# Antibody Fv variants against ribonuclease VapC19

The target was VapC19, a bacterial ribonuclease from the Terrabacteria group. The binding site spanned helices, a short strand and loops, with acidic and basic side chains around hydrophobic patches. All structures and binding outcomes described here were predicted by computation, and none was measured.

Target sequence: MKLIDTTIAVDHLRGEPAAAVLLAELINNGEEIAASELVRFELLAGVRESELAALEAFFSAVVWTLVTEDIARIGGRLARRYRSSHRGIDDVDYLIAATAIVVDADLLTTNVRHFPMFPDLQPPY

Starting Fv: VH: QVQLVQSGAEVKKPGSSVKVSCKASGYTFTDYLISWVRQAPGQGLEWIGGIYPRNGGTNYNAKFQGRVTITVDKSTTTAYMELSSLRSEDTAVYFCARSSFIKGFSRFDVWGQGTTVTVSS VL: DIQMTQSPSSLSASVGDRVTITCKASQSIDIALAWYQQKPGKAPKFLIYAADRLGSGVPDRFSGSGSGTDFTLTISSLQPEDFATYFCQQTVEGVRTFGQGTKLEIK

Computed backbone of the complex, before any changes:
Amino acid sequence: MKLIDTTIAVDHLRGEPAAAVLLAELINNGEEIAASELVRFELLAGVRESELAALEAFFSAVVWTLVTEDIARIGGRLARRYRSSHRGIDDVDYLIAATAIVVDADLLTTNVRHFPMFPDLQPPY
Amino acid sequence: QVQLVQSGAEVKKPGSSVKVSCKASGYTFTDYLISWVRQAPGQGLEWIGGIYPRNGGTNYNAKFQGRVTITVDKSTTTAYMELSSLRSEDTAVYFCARSSFIKGFSRFDVWGQGTTVTVSS
Amino acid sequence: DIQMTQSPSSLSASVGDRVTITCKASQSIDIALAWYQQKPGKAPKFLIYAADRLGSGVPDRFSGSGSGTDFTLTISSLQPEDFATYFCQQTVEGVRTFGQGTKLEIK
Repeated sequence: MKLIDTTIAVDHLRGEPAAAVLLAELINNGEEIAASELVRFELLAGVRESELAALEAFFSAVVWTLVTEDIARIGGRLARRYRSSHRGIDDVDYLIAATAIVVDADLLTTNVRHFPMFPDLQPPY
Repeated sequence: QVQLVQSGAEVKKPGSSVKVSCKASGYTFTDYLISWVRQAPGQGLEWIGGIYPRNGGTNYNAKFQGRVTITVDKSTTTAYMELSSLRSEDTAVYFCARSSFIKGFSRFDVWGQGTTVTVSS
Repeated sequence: DIQMTQSPSSLSASVGDRVTITCKASQSIDIALAWYQQKPGKAPKFLIYAADRLGSGVPDRFSGSGSGTDFTLTISSLQPEDFATYFCQQTVEGVRTFGQGTKLEIK
């Protein structure tokens, strides 16, 4: 299972070829593509009306994860650990990191500096 | 089936080098880290270092910095660990193991069978 | 480097016993701790990640707890297949360090 964040989703919706190749390879290999409902919120908040149909088609291909009590607890602990040494990390990033831990998924993001809890994390493109 | 298959046992003299191979199969090689971990007789586990197969980036335990080289061959989906200037205390079973970049904070979910390296005069 | 210290180094127990193994980190690692089981002549098998989360297929008689520097692995009712050596590992940094191991033997 792969967990994407908003950066991967935005790149796909903007027509970035590397994101299209990545997602197509995951589907062809039978990998599940998951995302937090927080990513759905961020995409809907930023979408233009002309983009909504493409966005809803994208949503239908993703396994969506709820923000559960476990995710909230782990996300809060990660924020307490890293917020003083790593400024500029949003609460959503901590909750996405917690989601990856709880659902045991590999995180895909181009914004790796926002995930210091994963020191081996590399962008997929 | 996900597998890591290592090269066979080696007997070496002090001061020489050893190169152990780890052939990966059953998964997308560039999606996972490969690490090397050793276990001396009757002792615990010691992480040596790891490699990101996608770009060849390495991270080494400082204890081994300067004596260890970890490489990959993407075309054969094989990782290698070369340890030089061998000493008797390098006698151990050497394991390769894979981890995801973030799964359980880089836990080792699949291990090779181990390669026994014996350093003796 | 972050030192990981396990106790006890060995433990004798009977089938059906509840056993507890501890691991201490030399500095806070928050929840970045994994547990492994190793049987003689075999490679380690992971059990627990993020201090308290069971790996897939791991029996629920295994549990982990702790955060910061003090961590515990518990087996609630020991089975014959649980006699093995157990290792903790810190996962907070790129350099990974293991505890020295706890050997669990049949009494």

Residues were numbered sequentially along each chain, without an antibody numbering scheme. In the starting model, heavy-chain CDR-H3 lay against target I101, D104, D106, L107, F118, D120 and L121. Light-chain R53, D30 and R96 formed salt bridges with target D70, R77 and D120, respectively. Each step was built on, and compared with, the best design so far.

## 1. Heavy-chain Y52I and I102Y

Heavy-chain Y52, in CDR-H2, hydrogen-bonded to target D120 and touched Q122, while heavy-chain I102, in CDR-H3, contacted target D106, L107, F118 and L121. The mutations gave a large predicted gain and were carried forward.

Heavy-chain I52 made no consistent contact. Heavy-chain Y102 lay against target D106, L108 and P124, and backbone hydrogen bonds now joined it to target L107 and heavy-chain F101 to target Q122. Better seating of CDR-H3 may explain the gain, although neither mutation was tested alone.

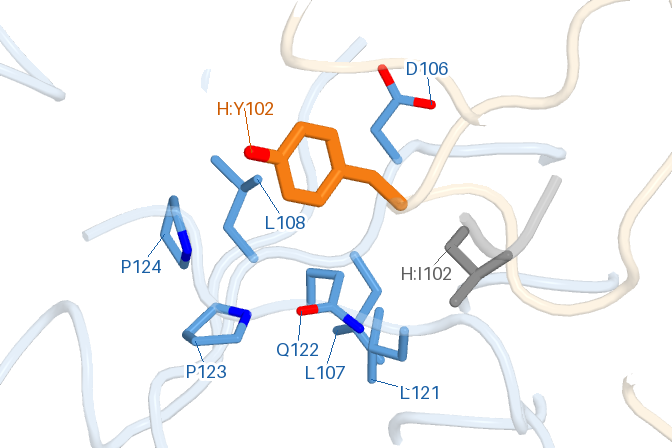
Heavy-chain I102Y, with the old binder overlaid on the new pose, the old side chain gray, the new one orange, and target residues including D106, L107, L108 and P124 blue. These views use one predicted model apiece and draw its polar contacts as dashes; the description keeps to bonds found in a majority of the models.

## 2. Light-chain R53G

Light-chain R53, in CDR-L2, formed a salt bridge with target D70 and rested against V102. Glycine was predicted to be strongly deleterious and was not kept. Both contacts disappeared, and light-chain Y49 lost its hold on target I101. The arginine probably supplied a complementary charge and steadied neighboring contacts.

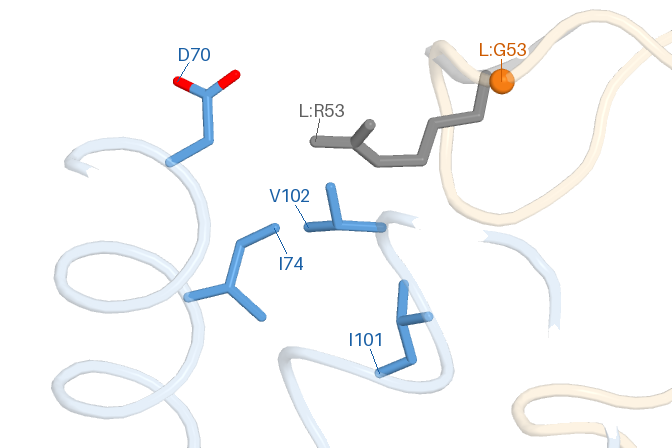
Light-chain R53G near target D70, I74, I101 and V102.

## 3. Heavy-chain F105I and light-chain R53L

Heavy-chain F105, in CDR-H3, lay against target I101 and F118, and light-chain R53 paired with target D70. The variant was far inferior by the score and was dropped. Heavy-chain I105 retained target I101 but missed F118, while light-chain L53 only grazed target I101. Losing the aromatic contact, the salt bridge or both could have been responsible.

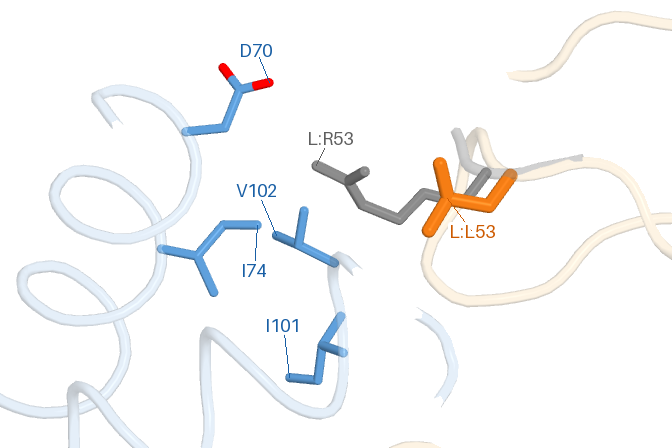
Light-chain R53L with target D70, I74, I101 and V102.

## 4. Heavy-chain Y102M and F105M

This step replaced the CDR-H3 rings that covered target D106, L108 and P124 (heavy-chain Y102) and target I101 and F118 (heavy-chain F105). A large predicted loss followed, so both rings stayed. The methionines preserved several contacts, including the backbone bond to target L107, but reached neither P124 nor F118. Flexible chains apparently covered these surfaces less well than flat rings, although the separate costs were unresolved.

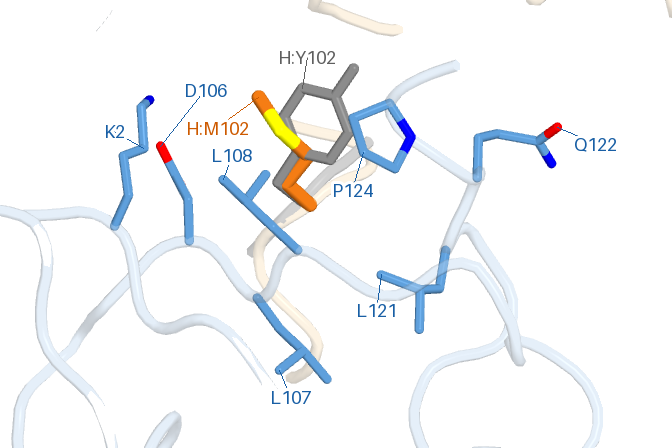
Heavy-chain Y102M beside target D106, L107, L108 and P124.

## 5. Heavy-chain K103R

In the best design so far, heavy-chain K103 of CDR-H3 formed salt bridges with target D104 and D106 and hydrogen-bonded to the D104 backbone. Arginine was predicted to be neutral and was not adopted at this step. It kept the salt bridges and exchanged the backbone bond for packing against target D104 and A105. Either cation seemed to suit this acidic patch.

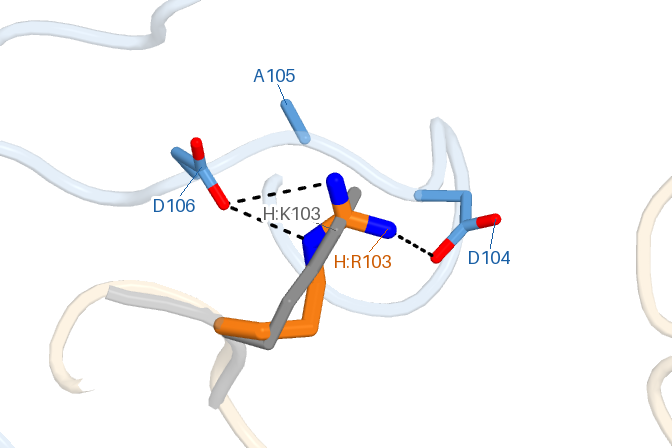
Heavy-chain K103R with target D104, A105 and D106.

## 6. Heavy-chain K103R and light-chain V92D

The same heavy-chain mutation was combined with one at light-chain V92, a CDR-L3 residue that only brushed target R81, Y82 and P119. The pair was superior by the score, and both mutations were carried forward.

Light-chain D92 formed a salt bridge with target R81, against which light-chain D30 now also packed. Heavy-chain R103 engaged target D104, A105 and D106. Because K103R alone had been neutral, the gain probably came from the new charge pair, possibly helped by the arginine.

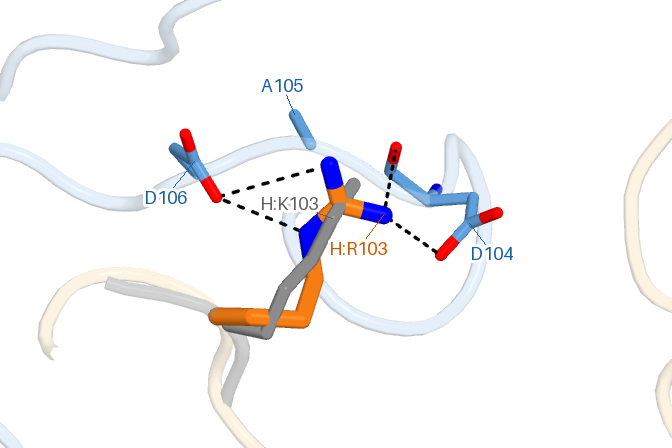
Heavy-chain K103R in the double mutant, beside target D104, A105 and D106.

## 7. Heavy-chain R103G

Heavy-chain R103 held target D104 and D106 through salt bridges and hydrogen bonds, and touched A105. Removing its side chain caused a large predicted loss, so arginine remained. Glycine made only a backbone bond to target L107, which heavy-chain Y102 lost. This suggested a shifted loop as well as a missing countercharge.

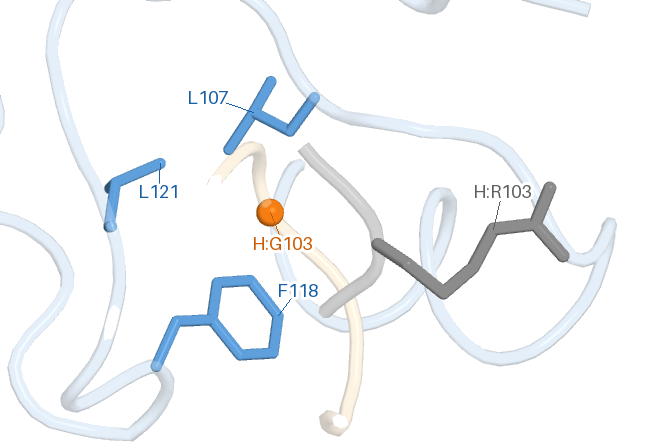
Heavy-chain R103G near target L107, F118 and L121, with the old binder overlaid on the new pose.

## 8. Light-chain D30N and Y49H

Light-chain D30, in CDR-L1, paired with target R77 and touched R81. Light-chain Y49, in the framework, contacted target I101 and D104 and hydrogen-bonded to the I101 backbone. The mutations were predicted to be deleterious and were discarded.

Asparagine kept only the contact with target R81. Histidine preserved the packing but hydrogen-bonded to target D104 instead. The missing salt bridge was a plausible cause, though the histidine may also have contributed.

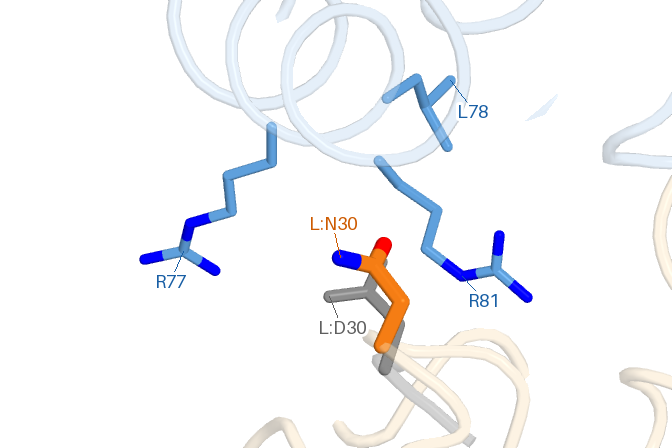
Light-chain D30N near target R77, L78 and R81.

## 9. Heavy-chain Y102W and light-chain Y49K

Heavy-chain Y102 sat against target D106, L108, Q122 and P124, and light-chain Y49 against target I101 and D104. By the score, the variant was far inferior to the best design so far and was set aside.

Tryptophan reached target K2 and L121, and lysine gained a salt bridge with target D104. However, the light-chain ring packing vanished, heavy-chain F105 left target F118, and the backbone bond of heavy-chain F101 moved from target Q122 to L121. These disturbances may have outweighed the added contacts.

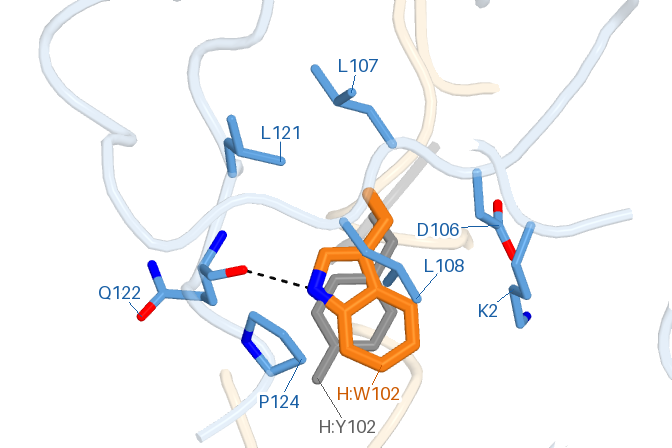
Heavy-chain Y102W among target K2, D106, L108, L121, Q122 and P124.

## 10. Light-chain D30Q and R53I

Light-chain D30 and R53 formed salt bridges with target R77 and D70, respectively. Neutralizing both was predicted to be strongly deleterious, and neither change was kept. The complex could not be modelled reliably, so no new contacts could be assigned. These charge pairs may have helped position the light chain on the helical surface.

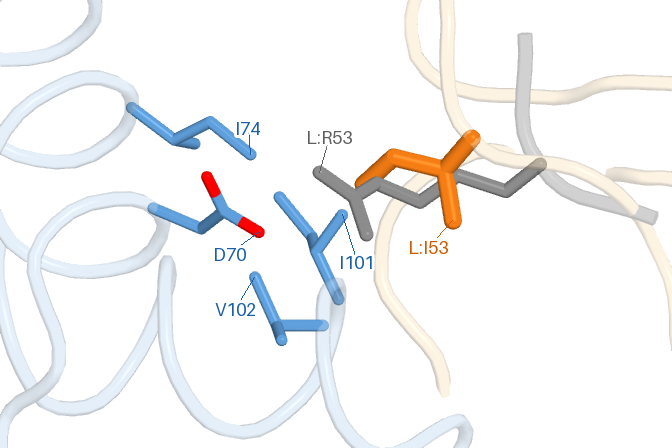
Light-chain R53I with target D70, I74, I101 and V102.

## 11. Heavy-chain S106M

Heavy-chain S106, in CDR-H3, hydrogen-bonded to target D120. Methionine brought a large predicted loss and was rejected. Placement of the Fv became too uncertain for contacts to explain the result, but there may have been little room for a long side chain.

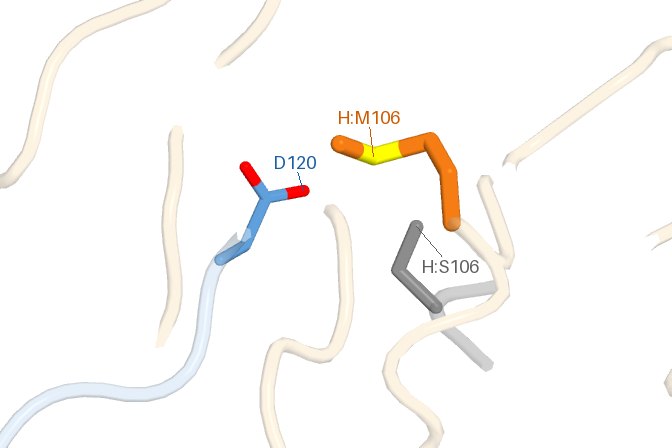
Heavy-chain S106M beside target D120.

## 12. Light-chain G94L

Light-chain G94, in CDR-L3, made marginal contact with target P119 and D120. Leucine left the score essentially unchanged, and glycine stayed. The new side chain rested on both target residues, while heavy-chain R103 lost its bond to the target D104 backbone. Extra packing here appeared to offer little net benefit.

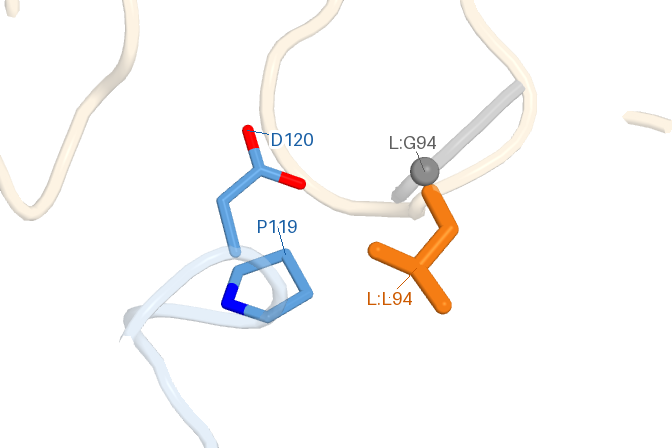
Light-chain G94L next to target P119 and D120.

## 13. Heavy-chain Y102F

Heavy-chain Y102 contacted target D106, L108, Q122 and P124 and shared a backbone bond with L107. Phenylalanine was predicted to be neutral, so tyrosine was retained. All these contacts persisted, suggesting that the hydroxyl added little to what the ring and backbone provided.

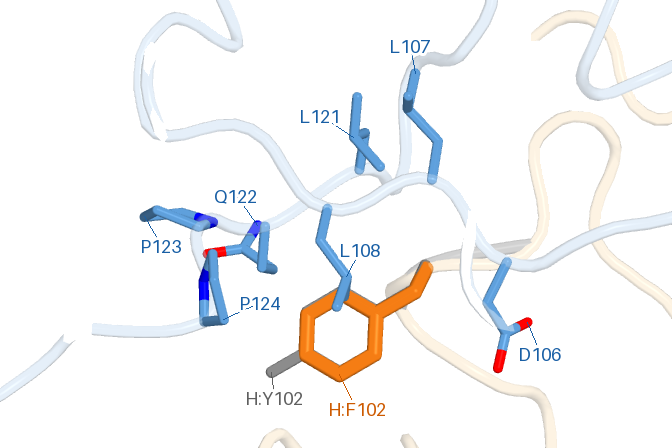
Heavy-chain Y102F with target D106, L107, L108, Q122 and P124.

## 14. Heavy-chain S100N and light-chain R96N

Heavy-chain S100, in CDR-H3, hydrogen-bonded to target D106, and light-chain R96, in CDR-L3, formed a salt bridge with target D120. The result was a large predicted loss, and the variant was dropped.

Heavy-chain N100 preserved its bond, but light-chain N96 had no stable partner. Heavy-chain S106 and F105 also lost target D120 and F118, respectively. Removal of the arginine was the likelier cause, although it was not isolated.

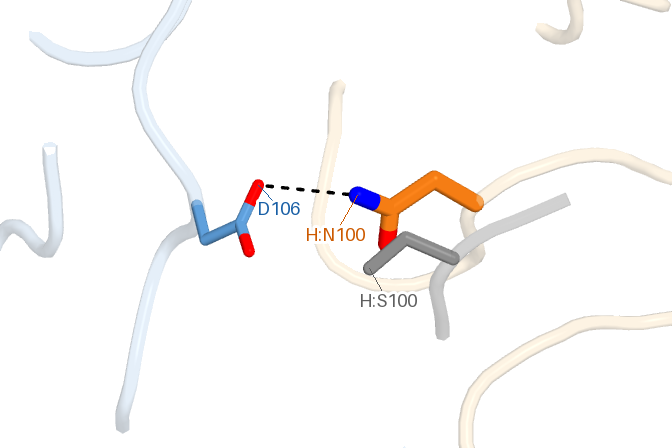
Heavy-chain S100N beside target D106.

## 15. Heavy-chain F101I

Heavy-chain F101, in CDR-H3, leaned on target Q122 and shared a backbone hydrogen bond with it. Isoleucine was predicted to be beneficial and was carried forward. Both interactions persisted, heavy-chain I52 now also touched target Q122, and heavy-chain S106 lost its bond to target D120. The contacts did not clearly explain the gain, though a smaller, β-branched residue may have suited the backbone pairing.

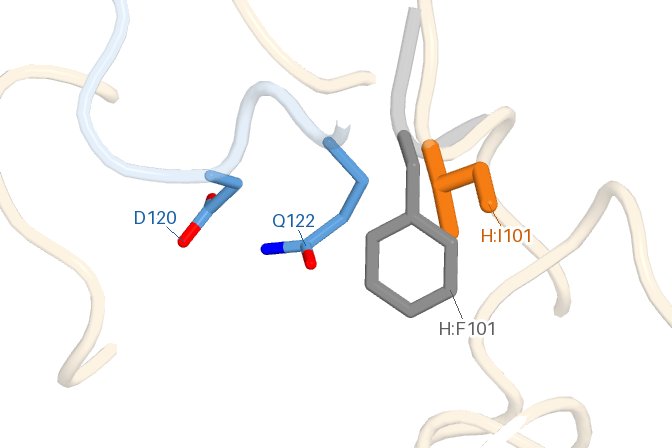
Heavy-chain F101I near target D120 and Q122.

## 16. Heavy-chain G104K and light-chain D30G

Heavy-chain G104, in CDR-H3, lightly touched target F118, while light-chain D30 engaged target R77 and R81. The double mutant was far inferior by the score and was not kept.

Lysine reached target I101, M117 and F118 but placed its positive charge near target R81, and heavy-chain F105 lost target F118. Light-chain G30 made no lasting contact. Repulsion, crowding and the lost salt bridge could each have contributed.

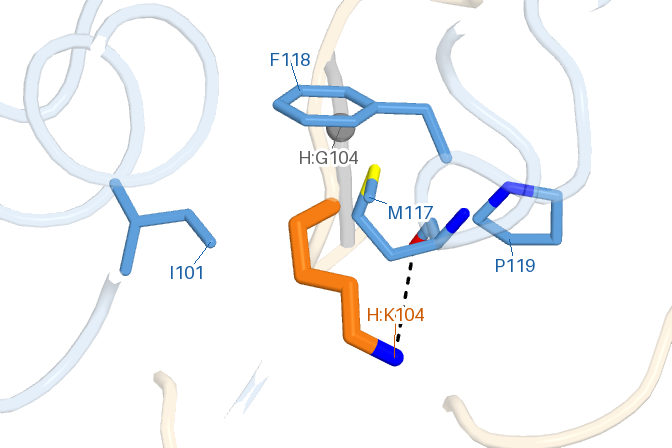
Heavy-chain G104K among target I101, M117, F118 and P119.

## 17. Heavy-chain R54F and light-chain D92T

Heavy-chain R54, in CDR-H2, hydrogen-bonded to the backbone of target P123 and P124, and light-chain D92 paired with target R81. The mutations produced a predicted loss and were discarded. Phenylalanine, whose side chain cannot donate such bonds, rested on target Q122, and threonine scarcely reached target R81. The new packing probably failed to replace the lost polar interactions.

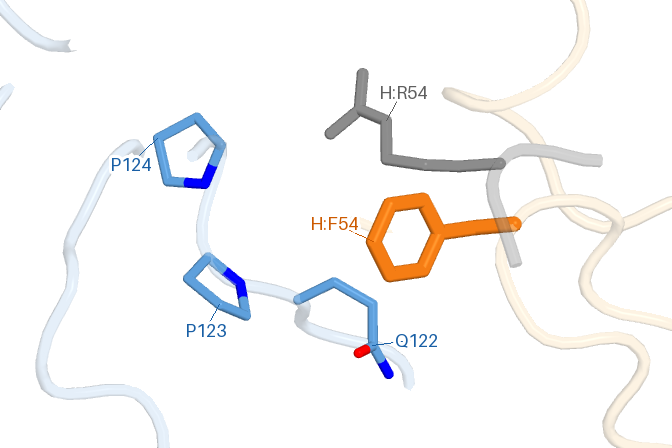
Heavy-chain R54F with target Q122, P123 and P124.

## The best design and what the predictions favored

The best design overall carried heavy-chain Y52I, F101I, I102Y and K103R with light-chain V92D. It was far superior to the start by the score, and its interface was modelled with confidence.

Final Fv: VH: QVQLVQSGAEVKKPGSSVKVSCKASGYTFTDYLISWVRQAPGQGLEWIGGIIPRNGGTNYNAKFQGRVTITVDKSTTTAYMELSSLRSEDTAVYFCARSSIYRGFSRFDVWGQGTTVTVSS VL: DIQMTQSPSSLSASVGDRVTITCKASQSIDIALAWYQQKPGKAPKFLIYAADRLGSGVPDRFSGSGSGTDFTLTISSLQPEDFATYFCQQTDEGVRTFGQGTKLEIK

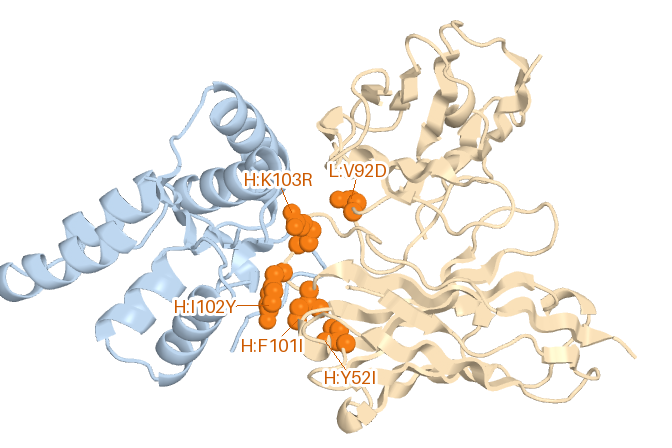
The whole final complex, with the target pale blue, the Fv pale orange and side chains that differ from the start as orange spheres.

In the heavy chain, the predictions favored a CDR-H3 whose backbone paired with target L107 and Q122. Isoleucine was preferred to phenylalanine at heavy-chain 101, tyrosine or phenylalanine suited 102, and arginine or lysine at 103 matched target D104 and D106. Evidence from combined mutations also supported heavy-chain F105 against target I101 and F118, and heavy-chain R54 as a donor to the backbone of target P123 and P124.

In the light chain, the predictions favored complementary charges: R53 opposite target D70, D30 opposite target R77, D92 opposite target R81, and R96 opposite target D120. Of these, only R53 was mutated alone. Light-chain Y49 added packing and a hydrogen bond at target I101.

The predictions disfavored variants that removed these charges, replaced the rings at heavy-chain 102 and 105 with nonaromatic chains, or put long side chains at heavy-chain 104 or 106. Added bulk brought no predicted benefit at light-chain 94, or as tryptophan at heavy-chain 102 in the combination tried. Overall, they favored matched charges around a closely fitted CDR-H3 over simply making more contact.